Fitting a minibinder to a thioredoxin-like fold

How can a small helical protein cover exposed nonpolar side chains while also satisfying the charges and backbone groups that lie among them? That is the problem posed by this site on a thioredoxin-like fold domain-containing protein from Pseudomonadota. The site consists largely of loops, and any polar group buried there gives up its contact with water and needs a new partner.

The target sequence is: MTLSGAASAGDDLVQARSFKADARAAARQKIPIMVLFSSPECHYCERVKREYLIPMQKDPAYRKKVIIREVTVDANTPLTDFDGTATTEATFAAFSKVFMVPTVKVFDARGNEASEAIVGLLIADFYFGYLEAAIEEGTRKMRGK

The starting binder, 69 residues long, is: QISEEARARIQYLFQRYAQIVKNLDDPEDAEEAEKILRELMELTKEAGDEENFRQARFNLKLFEKVLSQ

Modelled complex:
Amino acid sequence: MTLSGAASAGDDLVQARSFKADARAAARQKIPIMVLFSSPECHYCERVKREYLIPMQKDPAYRKKVIIREVTVDANTPLTDFDGTATTEATFAAFSKVFMVPTVKVFDARGNEASEAIVGLLIADFYFGYLEAAIEEGTRKMRGK
Amino acid sequence: QISEEARARIQYLFQRYAQIVKNLDDPEDAEEAEKILRELMELTKEAGDEENFRQARFNLKLFEKVLSQ
């Protein structure tokens, strides 16, 4: 069940709730976890979600390649960190050194950054390529390469 | 509305900020990053670019928060 408290517009990214649980799923499938750090005040974040991340999340092929989550950088919503520590979305984002939204980071199952962060919104024609490269690099690390 | 020159400068400054904060270790880089965000706020306000003004203001809030960790 959704926790929004108001009628949703439908499609949205899955909000992070437990990276410990996500890490277990990631380890089982040997795929990485890709996190969008965002804010409701961020117009570019809405573009990244609409044009790239929501379509990826809905695509069966990508569901077997990457776990996609959103973290709202200024939300005090509870979140379980990779090691099981209780935290919040805002605290997790700050400790992840997120200085700008949107930022995309790819993590392995231990919570290590498995590829270079994608900070800001780059030229649109190249943004998808950066996402694909980050997923490929993260997958390589999940598979011991 | 927003002149082509202003739009290009705003985009350049956001990209420059993103590059600096990707691996922020040096106090001089932190100083430049903050200066860029404040310039972005001034430039976007002058240009009437309300969305990018709010974006720059939000990024400054994040910047200060992460640096205080």
């Amino acid at each position: 069940m959704t926790l929004s408290g108001a009628a949703s517009a439908g499609d949205d990214l899955v909000q992070a709730r437990s990276f410990k649980a996500d890490a277990r799923a990631a380890a089982r499938q040997k795929i990485p976890i890709m996190v969008l750090f965002s804010s409701p005040e961020c117009h570019y974040c809405e573009r990244v979600k609409r044009e790239y991340l929501i379509p990826m999340q809905k695509d069966p092929a990508y569901r077997k390649k990457v776990i996609i989550r959103e973290v709202t950088v200024d939300a005090n919503t509870p979140l379980t960190d990779f090691d099981g520590t209780a935290t919040t979305e805002a605290t997790f984002a700050a400790f992840s050194k997120v200085f700008m939204v949107p930022t995309v980071k790819v993590f392995d199952a231990r919570g290590n950054e498995a590829s270079e962060a994608i900070v800001g919104l780059l030229i649109a024609d190249f943004y998808f390529g950066y996402l694909e490269a980050a997923i490929e690099e993260g997958t390589r690390k999940m598979r011991g390469k | 509305q927003i002149s082509e020159e202003a739009r290009a400068r705003i985009q350049y400054l956001f990209q420059r900020y993103a590059q600096i904060v990707k691996n922020l270790d040096d106090p001089e880089d932190a100083e430049e990053a903050e200066k860029i965000l404040r310039e972005l706020m001034e430039l976007t306000k002058e240009a009437g670019d309300e969305e990018n003004f709010r974006q720059a203001r939000f990024n400054l809030k994040l910047f200060e928060k992460v640096l205080s960790q």

The binder meets the target mainly through helices 1 and 3. Helix 1 lies against target Phe99, Met100, Glu116 and Val119, while helix 3 runs from target His43 and Tyr44, past Val101 and Val73, to Phe99 and Ala94. All structures and binding changes here are computed, not measured in the lab. Each step makes one mutation in the binder and compares the result with the baseline, the best design so far.

Is the K61R version predicted to be a better binder than the baseline? No, they are on par. Binder Lys61, on helix 3, has no stable partner, whereas arginine forms a salt bridge with target Glu41. The attraction may only repay the cost of drawing both charges out of water. Lysine stays.

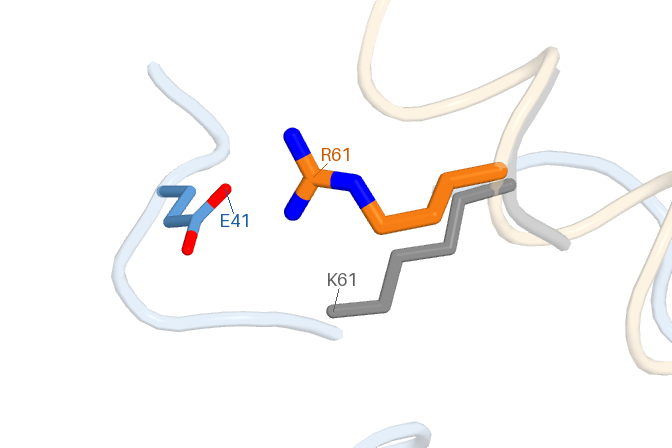
The K61R mutation beside target Glu41, with the old side chain in gray, the new one in orange and the target in blue. Each close-up shows one of several predicted models, with close polar atoms joined by dashes; the text goes by what most predictions agree on, which may be fewer bonds.

Does F63L impair predicted binding? Yes, it does, and phenylalanine is kept. Both side chains rest against target Phe99 from helix 3, but with leucine, nearby binder Val66 loses contact with target Lys97. A broad aromatic ring probably supports this patch better than a smaller, branched side chain.

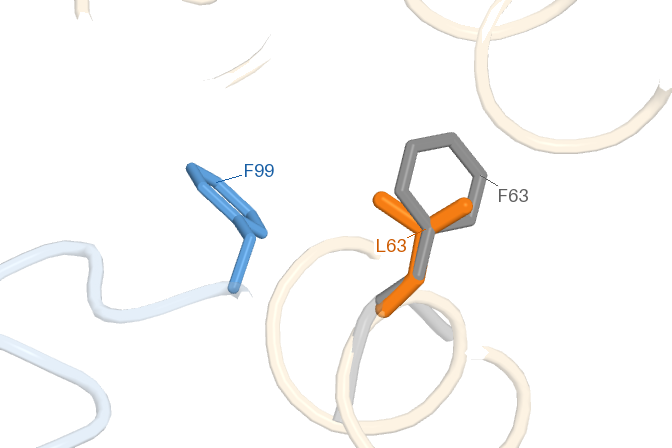
The F63L mutation beside target Phe99.

If the A18M variant were made, would it be expected to lose grip? Yes, its modelled grip loosens. Binder Ala18, on helix 1, sits against target Met100 and Val119. Methionine keeps both and reaches target Gly120 and Leu122, but binder Lys22 no longer packs against target Glu116. The extra bulk may disturb the seating of the helix, and alanine stays.

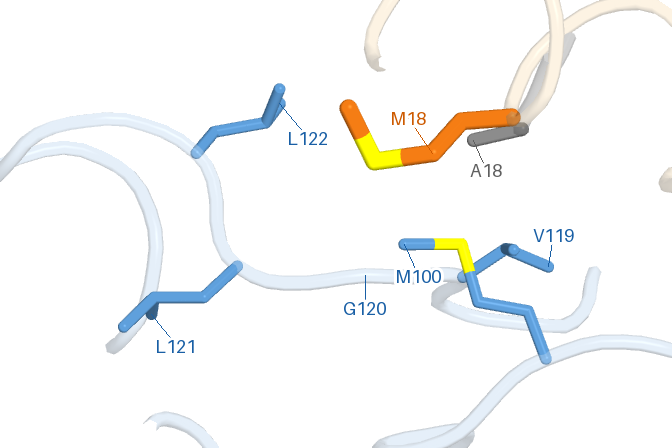
The A18M mutation with target Met100 and Val119 through Leu122.

Is E51I predicted to enhance affinity, reduce it or leave it alone? It enhances computed affinity and joins the baseline. On helix 3, binder Glu51 and its replacement both lie against target His43, so no new partner explains the gain. Isoleucine may simply offer the ring a better nonpolar surface, with no charge to keep hydrated.

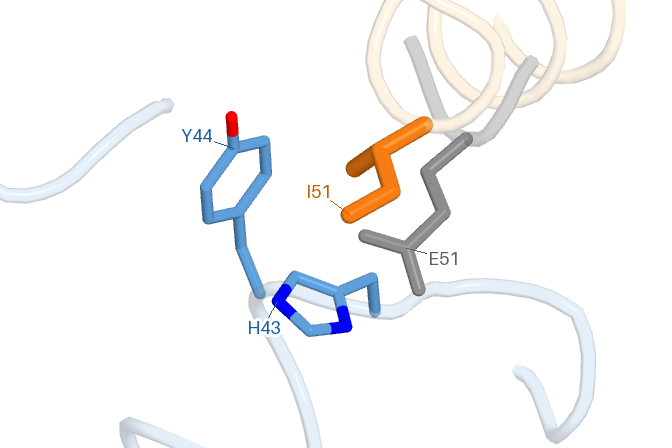
The E51I mutation with target His43 and Tyr44.

Suppose someone claims that F14H binds better than the baseline: do the predictions agree? They disagree, as it is predicted to bind worse. Binder Phe14, on helix 1, only grazes target Met100. Histidine settles against target Leu121, while binder Ala18 loses target Met100 and binder Val66 loses target Lys97. Phenylalanine, which is retained, may help position other residues despite making little contact itself.

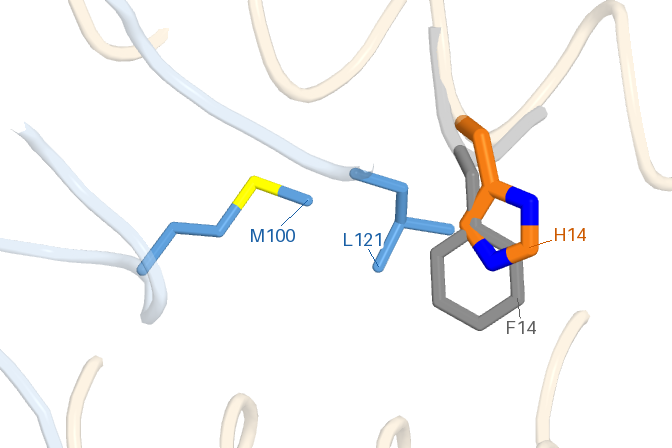
The F14H mutation with target Met100 and Leu121.

With binder Ile51 now in place, does K61R give a better predicted binder? No, the two are again level. This time lysine and arginine alike only brush target Glu41, which suggests that the earlier salt bridge is a marginal one. The baseline is unchanged.

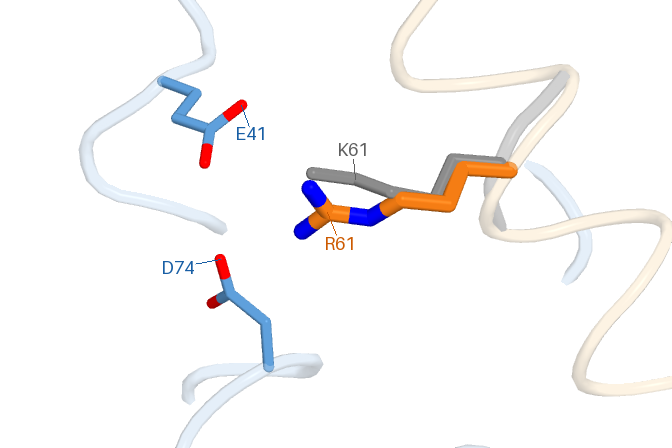
The K61R mutation with target Glu41 and Asp74.

Is modelled binding impaired by A18Y? Yes, severely. Tyrosine keeps alanine's contact with target Val119 but loses target Met100. Binder Lys22 also parts from target Val119, and binder Val66 from target Lys97, although binder Ile51 gains target Tyr44. Together with the methionine result, this suggests a tight space where a rigid ring is even harder to accommodate than a flexible chain. Alanine remains.

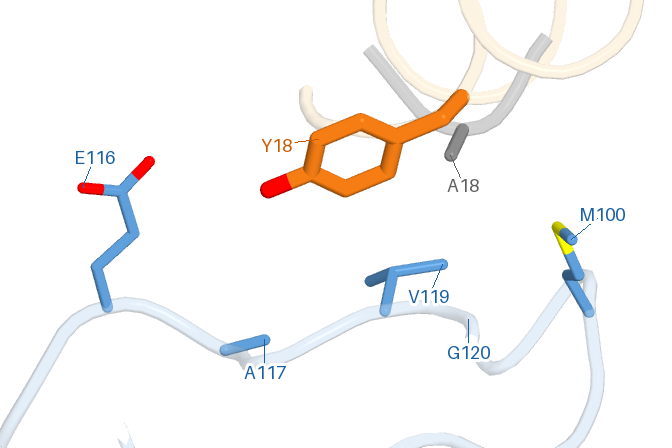
The A18Y mutation with target Met100, Glu116, Ala117, Val119 and Gly120.

Would an N52E variant be expected to hold the target less firmly? Yes, its predicted hold weakens. Binder Asn52, on helix 3, hydrogen-bonds to target Tyr44, and glutamate keeps that bond while adding packing against the same residue. The contacts alone do not explain the loss, though partly burying a charge may cost more than burying an amide. Asparagine is kept.

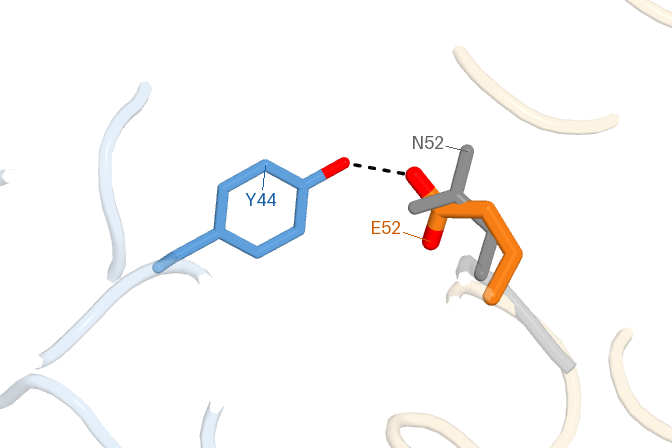
The N52E mutation beside target Tyr44.

How should the predicted effect of K65M be classed: enhancing, reducing or neutral? It is computed to be affinity-neutral. On helix 3, binder Lys65 skims target Ala90, and methionine makes similarly faint contact with target Val73, while binder Val66 loses target Lys97. Neither side chain seems engaged enough for its chemistry to matter, and lysine stays.

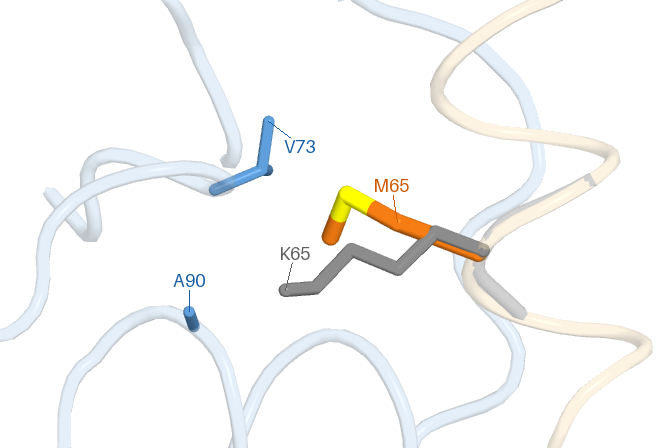
The K65M mutation with target Val73 and Ala90.

Do the predictions support a claim that N59Y improves binding? No, it comes out about equal. In this baseline, binder Asn59 on helix 3 rests on target Met100. Tyrosine does too, and also hydrogen-bonds to the backbone of target Val101. Meanwhile binder Gln55 gives up target Tyr44 and its own bond to Val101, instead touching target Cys42 and bonding to the backbone of target His43. Binder Tyr17 gains packing against target Phe99, and binder Leu62 loses target Met100. The gains and losses appear to cancel, and the mutation is not adopted.

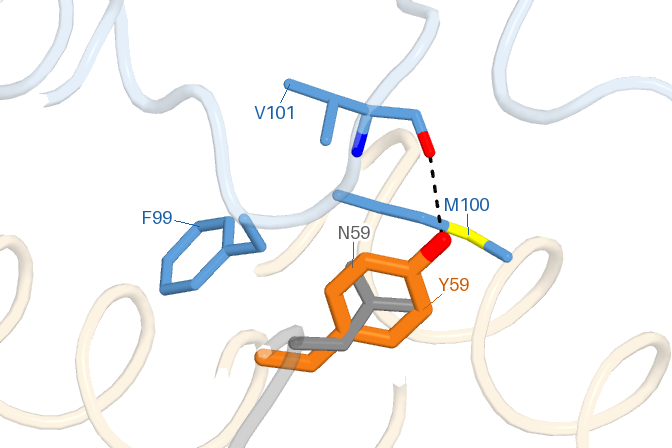
The N59Y mutation with target Phe99, Met100 and Val101.

Is the Q55F version expected to outperform the baseline as a binder? No, they are on par in the predictions. Binder Gln55, on helix 3, lies against target Tyr44 and hydrogen-bonds to the backbone of target Val101. Phenylalanine cannot make that bond but spreads across target Cys42, Tyr44, Met100 and Val101. Wider packing plausibly just offsets the lost bond, and the baseline stands.

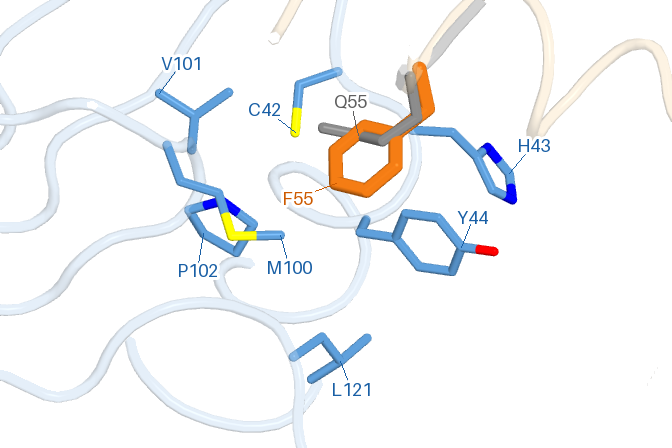
The Q55F mutation with target residues including Cys42, Tyr44, Met100 and Val101.

Does predicted binding suffer with K22F? Yes, it is impaired. Binder Lys22, on helix 1, lies along target Glu116 and Val119 and forms a salt bridge with the glutamate. Phenylalanine touches target Glu116 and Ala117 but loses both the bridge and Val119. A neutral ring is probably a poor partner for this acidic spot, and lysine is retained.

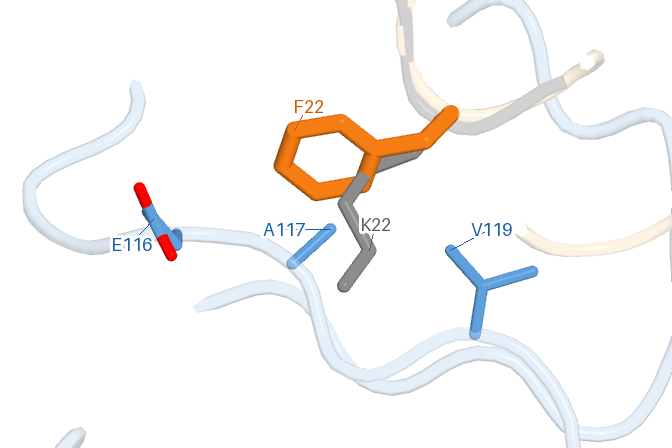
The K22F mutation with target Glu116, Ala117 and Val119.

If Q55H were made, would the binder be expected to lose grip? No, its predicted grip tightens, and this becomes the baseline. Histidine keeps glutamine's packing against target Tyr44 but drops the hydrogen bond to the backbone of target Val101, so the contacts do not account for the gain. Since phenylalanine is neutral here, a ring alone seems insufficient. A smaller, polar ring may better suit a spot bordered by both a tyrosine and backbone groups.

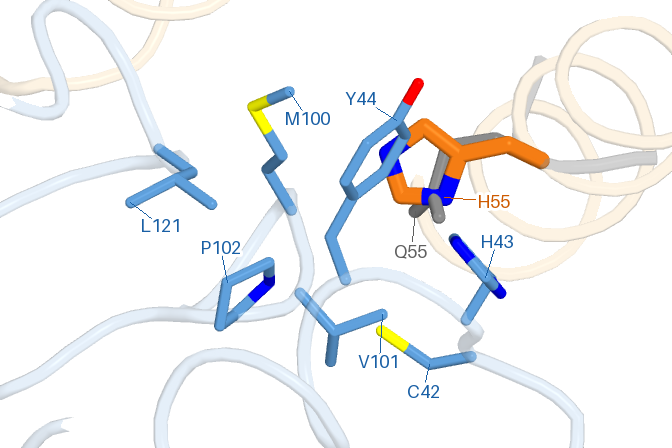
The Q55H mutation with target residues including Cys42, His43, Tyr44 and Val101.

Does L62A count as enhancing, reducing or neutral for computed affinity? It is strongly affinity-reducing in the prediction. Binder Leu62, on helix 3, nestles among target Val73, Phe99 and Met100. Alanine scarcely reaches target Val98 and Phe99, and binder Val66 loses target Ala94. Shortening the side chain probably leaves a hollow in the nonpolar centre of the interface. Leucine stays.

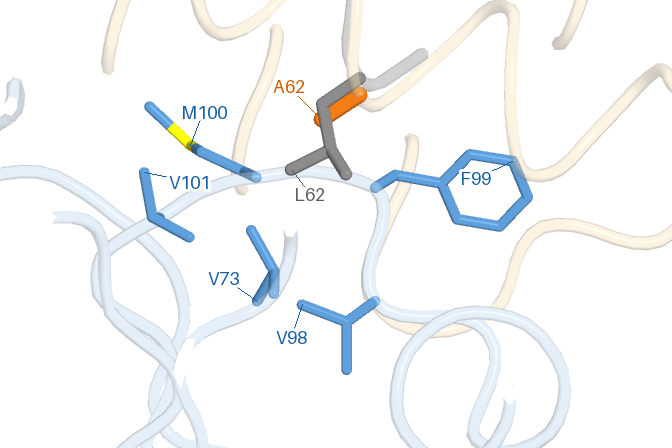
The L62A mutation with target Val73 and Val98 through Val101.

Should we agree that K22R makes a better predicted binder? No, it is about equal. Like lysine, arginine forms a salt bridge with target Glu116 and touches target Val119. Set beside the phenylalanine result, this suggests that either long, positive side chain serves. The baseline keeps lysine.

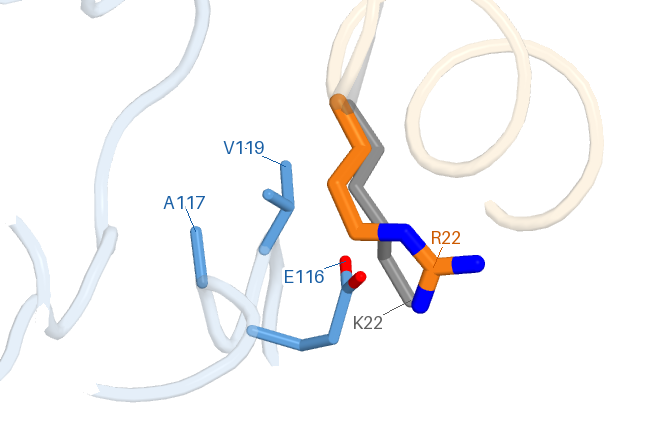
The K22R mutation with target Glu116, Ala117 and Val119.

Is the Q69G version modelled as a better binder than the baseline? No, the two are level. Binder Gln69, in the loop that ends the chain, leans on target Ala94, while glycine makes no lasting contact. This peripheral packing seems to contribute little, and the mutation is not carried forward.

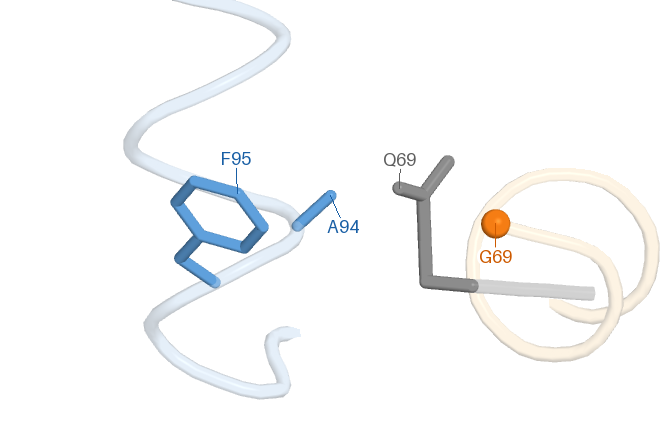
The Q69G mutation with target Ala94 and Phe95.

The best design overall carries E51I/Q55H. It is predicted to bind far better than the starting design, and its interface is modelled with confidence.

Its sequence is: QISEEARARIQYLFQRYAQIVKNLDDPEDAEEAEKILRELMELTKEAGDEINFRHARFNLKLFEKVLSQ

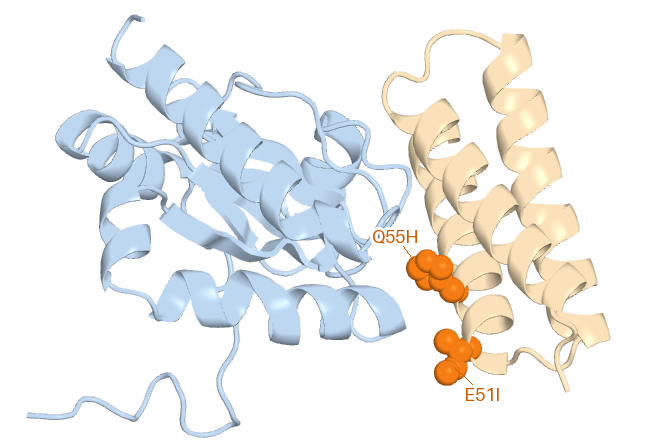
The final complex, with the target in pale blue, the binder in pale orange and the E51I/Q55H side chains as orange spheres.

What does this target want from a binder? The predictions favor a well-filled nonpolar centre around target Val73, Phe99 and Met100, with the bulk of leucine at binder position 62 and an aromatic ring at 63. Binder Val21, Leu24, Phe58, Val66 and Leu67 extend that packing, while binder Gln15, Tyr17 and Asn59 hydrogen-bond to the target backbone at Leu122, Phe99 and Val101, respectively. Of these supporting binder residues only Asn59 is varied, and tyrosine does about as well.

Near target His43 and Tyr44, the predictions favor nonpolar isoleucine at binder position 51, a neutral amide at 52 and the compact polar ring of histidine at 55. On helix 1 they favor phenylalanine at 14, a small side chain at 18 and a positive charge at 22 facing target Glu116. Binder positions 61, 65 and 69 are indifferent to the mutations tried. The choices to avoid, by these predictions, are histidine at 14, bulk at 18, a neutral ring at 22, glutamate at 51 or 52, and smaller side chains at 62 or 63. An added contact does not by itself improve predicted binding, so each mutation is best judged together with what it displaces.